Student: I want to learn what makes a binder better against one particular target, a CopG family transcriptional regulator from Thioclava. The chain I have may be only one domain of it.
Target sequence: MSVTVTHKRDSVLMRRILEIGEDQIPAQIIAMRREKTLSKLMAEINASVLSDSTEERARAQAALDRLGFL
The binder is a nanobody, a single antibody domain that grips mainly through three loops, CDR1 to CDR3.
Starting nanobody: QVQLQESGGGLVQPGGSLRLSCAASGDISSIGSVGWYRQAPGHQRELVAVKFRRGIEYYTESVKGRFTISRDNARKMVYLQMNSLKPEDTAVYYCNALSIYRRGGLFVIDDYWGQGTQVTVSS

The two are predicted to dock like this:
């Protein structure tokens, strides 16, 4: 079984932040707070920050840039 | 850390206005959003308004056009101007701040709450 599939599913919240429009980011953060998943989003981002993969670190930086839009 | 203290609640008649204030102290430089929540007896705490650092505002539908959130960073204050008040606005109002910052190369989110101020809208 491929680790890639597990890794991809472990980044569900970060992928959502990367895929939605900038104008939808505030509403998504509000929803994540209501659903109590904001800490899980940060855990996904931090895991990618610590990744050996340059591509994963770039994804983490992109997600942080979009959150910094707030 | 950050501490928040609300003031300005009270008893007001329907149709009246009230301005809530929230004084922030401590390290406020990392605050990414400020907001107001409210909780009526027998209900869960609900979002009223939030203002993000870059100025984007969001309001729950029942208060749009009547309430305005604002932030004065120089005075470390957050406000909620409440106009055209209705009995259903009766609740304890809580100030909230969400902080996003770096620690040891990783990102941390901290959530801060005030103690609440009572708003009662009644004849």
């Amino acid at each position: 079984m491929s680790v890639t599939v597990t890794h991809k599913r472990d980044s569900v919240l970060m992928r959502r932040i990367l895929e939605i429009g900038e104008d939808q980011i505030p509403a998504q953060i509000i929803a994540m707070r209501r659903e109590k998943t904001l800490s899980k989003l940060m855990a996904e981002i931090n895991a990618s920050v610590l990744s050996d993969s340059t591509e994963e670190r770039a994804r983490a930086q992109a997600a942080l840039d979009r959150l910094g839009f707030l | 850390q950050v501490q928040l203290q609300e003031s300005g609640g009270g008893l007001v008649q329907p149709g009246g206005s009230l301005r809530l204030s929230c004084a922030a102290s401590g390290d406020i430089s990392s605050i990414g959003s400020v907001g107001w929540y409210r909780q009526a007896p027998g209900h869960q705490r609900e979002l009223v308004a939030v203002k993000f650092r870059r100025g984007i505002e969001y309001y729950t539908e029942s208060v749009k056009g009547r309430f305005t959130i604002s932030r004065d960073n120089a005075r470390k204050m957050v406000y909620l101007q409440m106009n055209s008040l209705k009995p259903e606005d009766t609740a304890v109002y809580y100030c909230n701040a969400l902080s996003i910052y770096r620690r040891g190369g990783l990102f941390v989110i901290d959530d801060y709450w005030g103690q609440g101020t009572q708003v009662t809208v009644s004849s």
What is this target, and where does the nanobody sit?

Tutor: CopG family regulators are typically small DNA-binding proteins that repress genes. Every structure and outcome we discuss comes from computation; nobody has measured binding in the laboratory. Residues are numbered straight along each chain, not by an antibody scheme.

The site is mostly greasy. Target helices supply Pro26, Ile29, Ile30, Leu38, Met42, Val49, Leu50 and Leu64, and the chain's end adds Gly68, Phe69 and Leu70. Two polar features stand out: Arg33, which is positively charged, and Asn46. In the starting model, the binder's CDR2 covers Pro26, Ile30 and the chain end. Its CDR3 reaches Arg33 through Asn96 and Asp111, and the greasy helices through Leu98, Leu106, Phe107 and Ile109.

Student: Take Asn96 in CDR3, which hydrogen-bonds to the target's Arg33. Could N96D weaken the predicted interaction?

Tutor: Unlikely; it should stay similar, so the parent sequence is kept. Asp96 replaces the hydrogen bond with a salt bridge to Arg33, and the binder's Arg53 side chain gains a hydrogen bond to the backbone of Phe69. Perhaps the new charge adds little because Asp111 already pairs with Arg33.

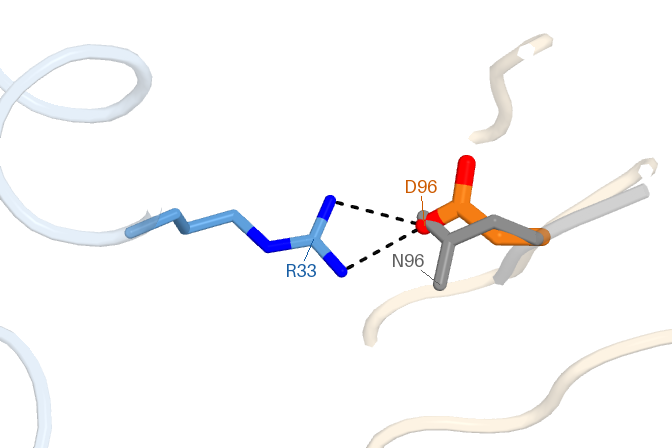
N96D in CDR3, with the old side chain in gray, the new one in orange and the target's Arg33 in blue. Each close-up shows one of several predicted models, with close polar atoms joined by dashes; the text counts only contacts that most of the models share.

Student: Leu106, also in CDR3, rests against the target's Asn46 and Leu50. Does L106P hurt the binder's predicted binding?

Tutor: Yes, the model expects it to hurt binding, and the substitution is dropped. Pro106 still meets Asn46 but loses Leu50, while Phe52 in CDR2 lets go of Ile30. A likely reason is that proline's smaller side chain fills the greasy patch less well.

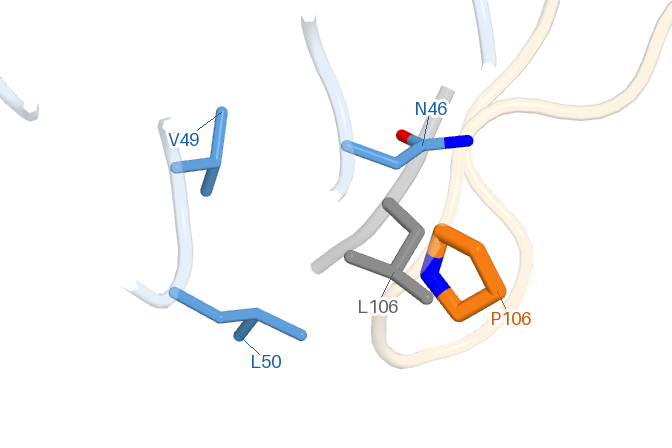
L106P in CDR3, beside the target's Asn46, Val49 and Leu50.

Student: Now CDR2. Arg53 only grazes the target's Leu70. How would you characterise the impact of R53K on the bound state?

Tutor: The bound state is predicted to be essentially unaltered, so the parent sequence stands. Lys53 rests against Phe69 instead of brushing Leu70. The positive charge is preserved, and the new contact brings no predicted gain.

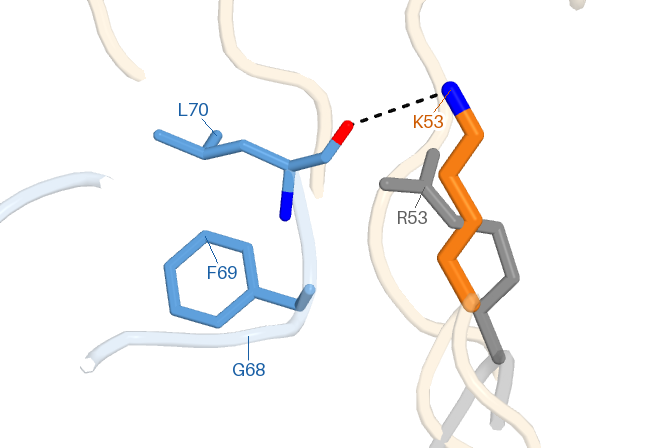
R53K in CDR2, beside the target's Gly68, Phe69 and Leu70.

Student: What if the charge goes altogether? Could R53I weaken the interaction with the target?

Tutor: Unlikely; it is predicted to stay similar, and the parent sequence is again retained. Ile53 packs against Leu70 and forms a backbone-to-backbone hydrogen bond with it. Greasy against greasy is sensible chemistry, yet the extra contacts don't translate into a predicted improvement. With lysine and isoleucine both neutral, arginine's charge doesn't seem essential here.

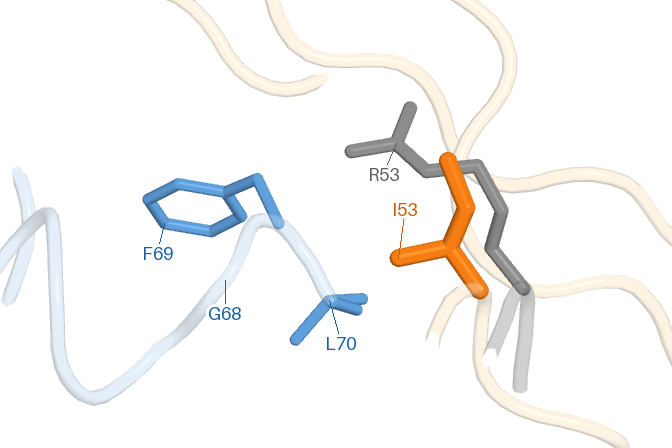
R53I in CDR2, beside the target's Gly68, Phe69 and Leu70.

Student: Arg102 lies in CDR3, with a marginal contact to the target's Gln61. Does R102K hurt binding?

Tutor: No, binding is expected to be essentially unchanged; the parent sequence is kept. Lys102 has no lasting contact with the target. Since arginine contributed so little there, swapping one positive side chain for another probably matters little.

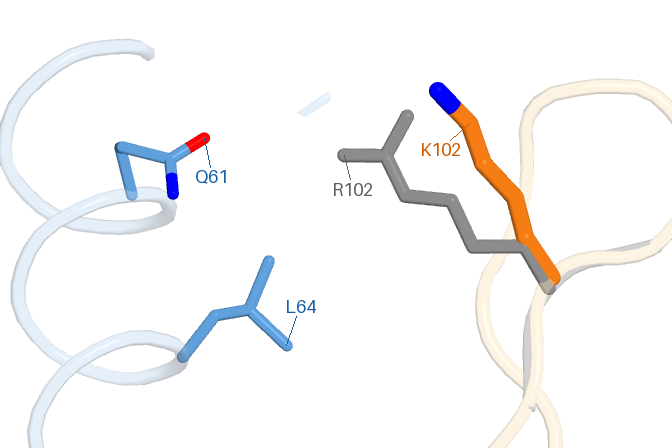
R102K in CDR3, beside the target's Gln61 and Leu64.

Student: Ile100, another CDR3 residue, has no steady contact in the parent sequence. How would you characterise the impact of I100L?

Tutor: The bound state is predicted to be stabilised, and this mutant becomes the new parent sequence. Leu100 now packs against the target's Leu70. Arg53 also gains a backbone-to-backbone hydrogen bond with Phe69, though Leu98 gives up its contact with Leu38. Leucine is as greasy as isoleucine but branches differently, which may let it reach Leu70.

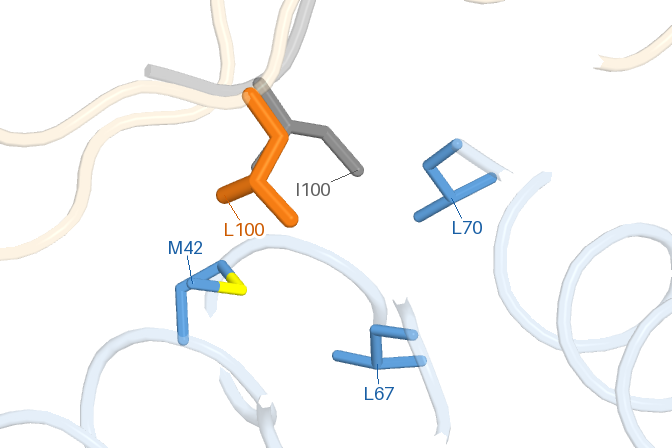
I100L in CDR3, beside the target's Met42, Leu67 and Leu70.

Student: Back to Leu106, still against Asn46 and Leu50. Could L106F, with its larger aromatic ring, weaken the interaction?

Tutor: Unlikely; it should stay similar according to the prediction, so leucine remains in the parent sequence. Phe106 touches the same two target residues. The greasy character survives, and the additional bulk buys nothing visible.

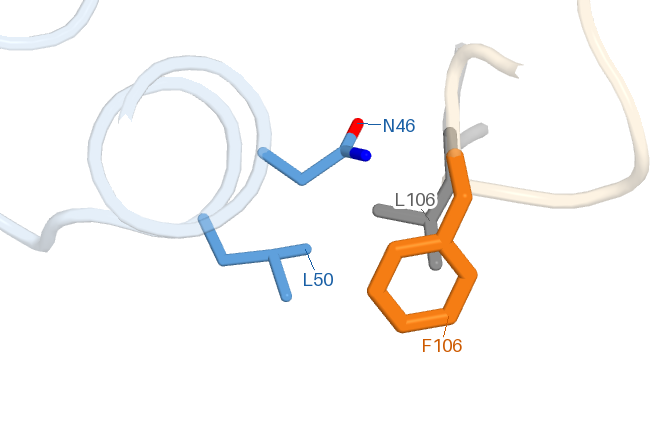
L106F in CDR3, beside the target's Asn46 and Leu50.

Student: Its neighbour Phe107 packs on the target's Val49 and Leu64, while its backbone hydrogen-bonds to Asn46. Does F107L hurt binding?

Tutor: Yes, it is predicted to hurt binding, and phenylalanine stays. Leu107 keeps Leu64 and the backbone bond to Asn46, but exchanges Val49 for Met42. The number of neighbours is not the problem; leucine is smaller and lacks the aromatic ring, so it probably fills this greasy site less completely.

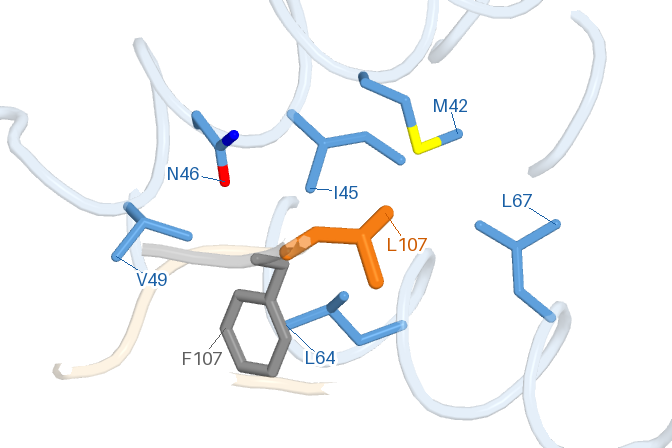
F107L in CDR3, beside the target's Met42, Ile45, Asn46, Val49, Leu64 and Leu67.

Student: Asp111, near the end of CDR3, forms a salt bridge with Arg33. How would you characterise the impact of D111L on the bound state?

Tutor: The bound state is predicted to be destabilised, so the parent sequence keeps its aspartate. Leu111 merely leans on Arg33, without the salt bridge. Elsewhere, Arg53 loses its side-chain contacts with Leu70, while Ser33 gains a backbone-to-backbone bond to Leu70 and Leu98 a contact with it. One inference is that a greasy side chain is a poor partner for a charged arginine.

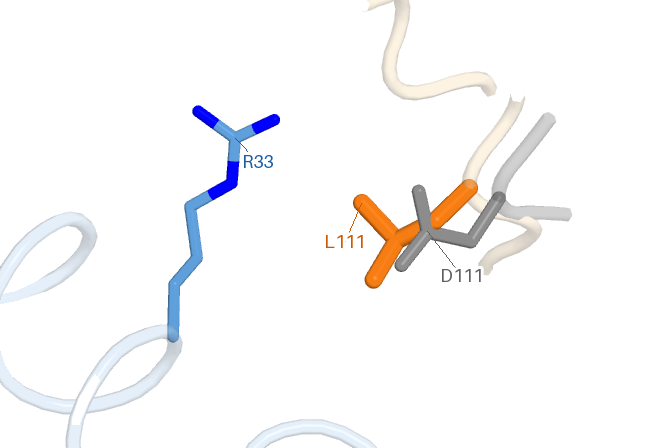
D111L in CDR3, beside the target's Arg33.

Student: Leu98 in CDR3 also lies against Arg33. Could L98F weaken the interaction?

Tutor: Yes, it likely weakens it in the model, and the substitution is not carried forward. Phe98 keeps Arg33 and even adds Leu38, so the contact list doesn't explain the loss. The larger ring may fit less comfortably, but that is only a guess from size.

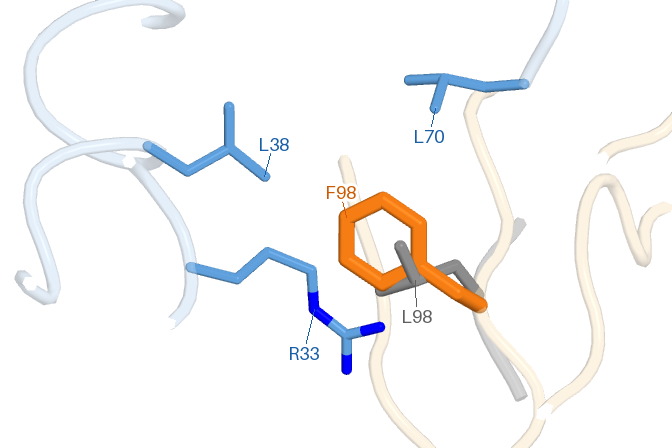
L98F in CDR3, beside the target's Arg33, Leu38 and Leu70.

Student: At the far end of CDR2, Tyr58 packs on the target's Ile30. Does Y58P hurt binding?

Tutor: No, binding is predicted to be essentially unchanged, and the parent sequence still has tyrosine. Pro58 also packs on Ile30. Both side chains offer a nonpolar surface, which may be all this spot asks for.

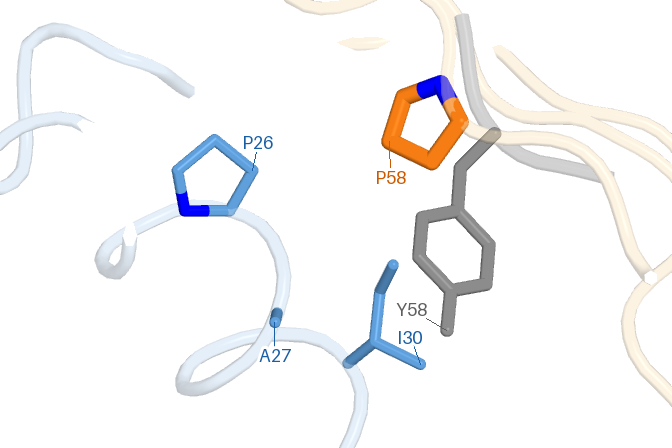
Y58P in CDR2, beside the target's Pro26, Ala27 and Ile30.

Student: Asp111 again, but with its side chain removed. How would you characterise the impact of D111G?

Tutor: The bound state is predicted to be unaltered, so aspartate is retained. Gly111 has no steady contact with the target, and the salt bridge to Arg33 is gone; Phe52 gains a contact with Ile29. This sharpens the leucine result: losing the salt bridge doesn't by itself carry a clear predicted cost, so the greasy replacement may be the larger problem.

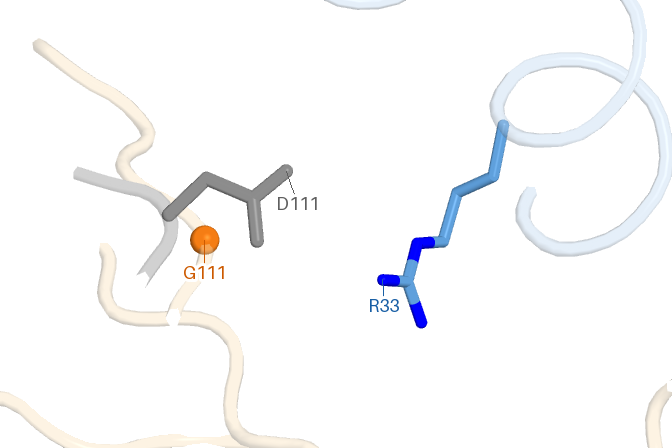
D111G in CDR3, beside the target's Arg33.

Student: Ile56 in CDR2 packs on the target's Pro26. Could I56N, which puts a polar side chain there, weaken the interaction?

Tutor: Unlikely; it is predicted to strengthen it, and this mutant becomes the parent sequence. Asn56 still touches Pro26, Phe52 picks up Ile29, and Arg53 loses its packing on Leu70. The contacts are a near-even trade and don't fully explain the gain. They do suggest that this position need not be greasy.

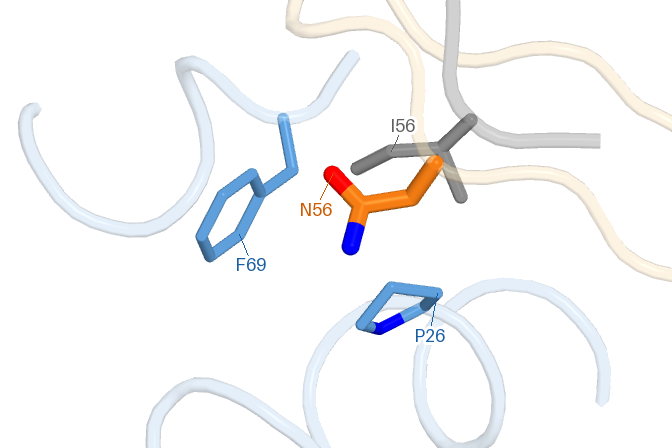
I56N in CDR2, beside the target's Pro26 and Phe69.

Student: With Asn56 in place, L106F can be asked afresh, against the same Asn46 and Leu50. Does it hurt binding now?

Tutor: Yes, this time it is predicted to hurt binding, and leucine stays. Phe106 again keeps both contacts, so they explain neither the loss nor the difference from the earlier, neutral result. The two parent sequences differ only at position 56, so the verdict on phenylalanine depends on its background and deserves some doubt.

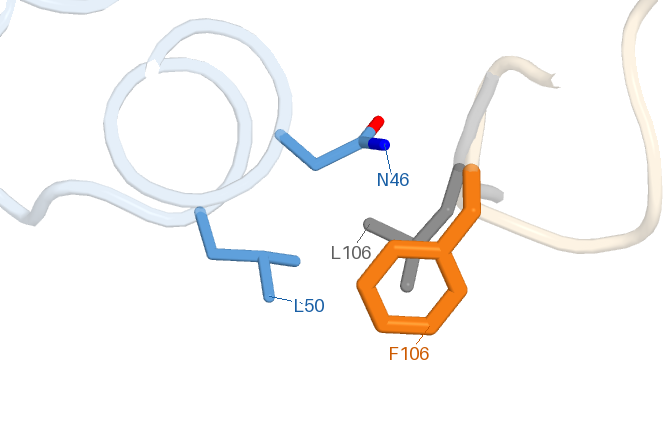
L106F in CDR3 of the parent sequence carrying Asn56, beside the target's Asn46 and Leu50.

Student: Arg53 now has a backbone-to-backbone hydrogen bond with Phe69, and its side chain bonds to the backbone of Leu70. How would you characterise the impact of R53Y?

Tutor: The bound state is predicted to be stabilised, and the mutant becomes the parent sequence. Tyr53 packs on Phe69, and its backbone bond moves to Leu70. Next door, Arg54 shifts from Phe69 to Gly68. Aromatic against aromatic is a plausible reason, since lysine also reached Phe69 without a predicted benefit, though lysine was judged in an earlier parent sequence.

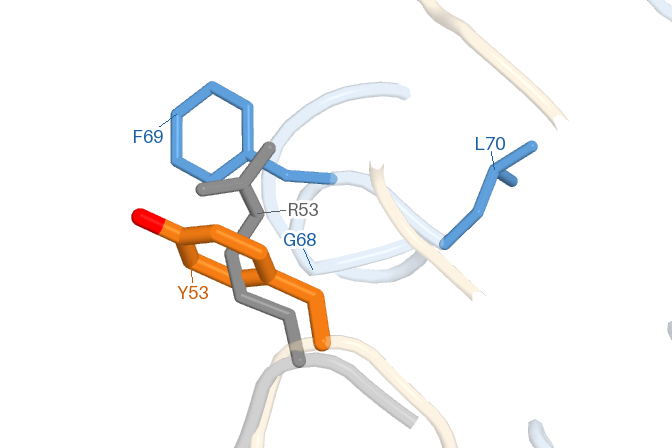
R53Y in CDR2, beside the target's Gly68, Phe69 and Leu70.

Student: Gly32 in CDR1 only skims Phe69 and Leu70. Could G32S, a small addition, weaken the interaction?

Tutor: Yes, it likely weakens it, and by a large margin in the prediction; glycine stays. Ser32 has no steady contact of its own. Meanwhile Tyr53 loses Phe69, and both Leu98 and Ile109 lose Leu70, with only a Tyr58 contact to Pro26 gained. Even a small side chain may take up room that the neighbours need.

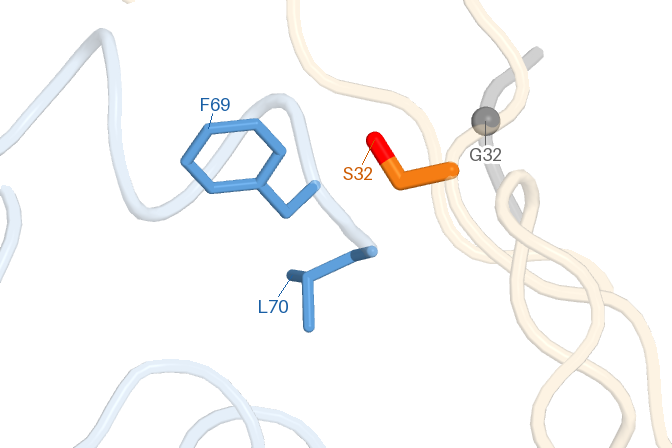
G32S in CDR1, beside the target's Phe69 and Leu70.

Student: Which design is best overall, then?

Tutor: The parent sequence that carries I100L, I56N and R53Y. It is predicted to be far better than the starting nanobody, and its modelled interface is confident. Each substitution was a predicted gain over its own parent sequence.
Final nanobody: QVQLQESGGGLVQPGGSLRLSCAASGDISSIGSVGWYRQAPGHQRELVAVKFYRGNEYYTESVKGRFTISRDNARKMVYLQMNSLKPEDTAVYYCNALSLYRRGGLFVIDDYWGQGTQVTVSS

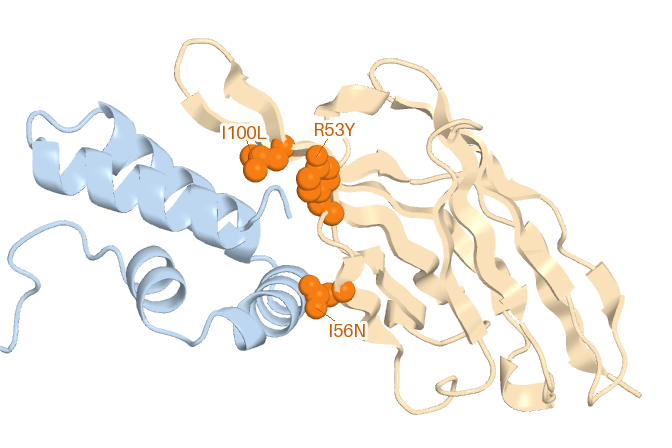
The whole final complex, with the target in pale blue, the binder in pale orange and the side chains that differ from the start as orange spheres.

Student: What does this target want from a binder?

Tutor: The predictions favor greasy side chains matched to the helices, and an aromatic one at the chain end. In CDR3, keep Phe107 against Val49 and Leu64, since leucine is predicted to be worse. Keep Leu106 against Asn46 and Leu50: proline looks worse, and phenylalanine is neutral at best. Leu98 is favored over phenylalanine, and Leu100 over isoleucine. Ile109, Phe52 and Leu47 also cover greasy target residues, but no substitution tested them.

In CDR2, tyrosine at 53 suits Phe69 and Leu70, whereas lysine and isoleucine were neutral in the starting background. Asparagine is favored over isoleucine at 56, and position 58 accepts tyrosine or proline.

Around Arg33, polar or acidic partners fit: asparagine and aspartate look equivalent at 96. At 111, avoid leucine; aspartate makes a salt bridge, but glycine scarcely changes the prediction, so that bridge isn't shown to be essential. Position 102 matters little between arginine and lysine. Above all, leave Gly32 bare, because even serine there is predicted to cost a great deal. Whether any of these designs truly binds remains unknown.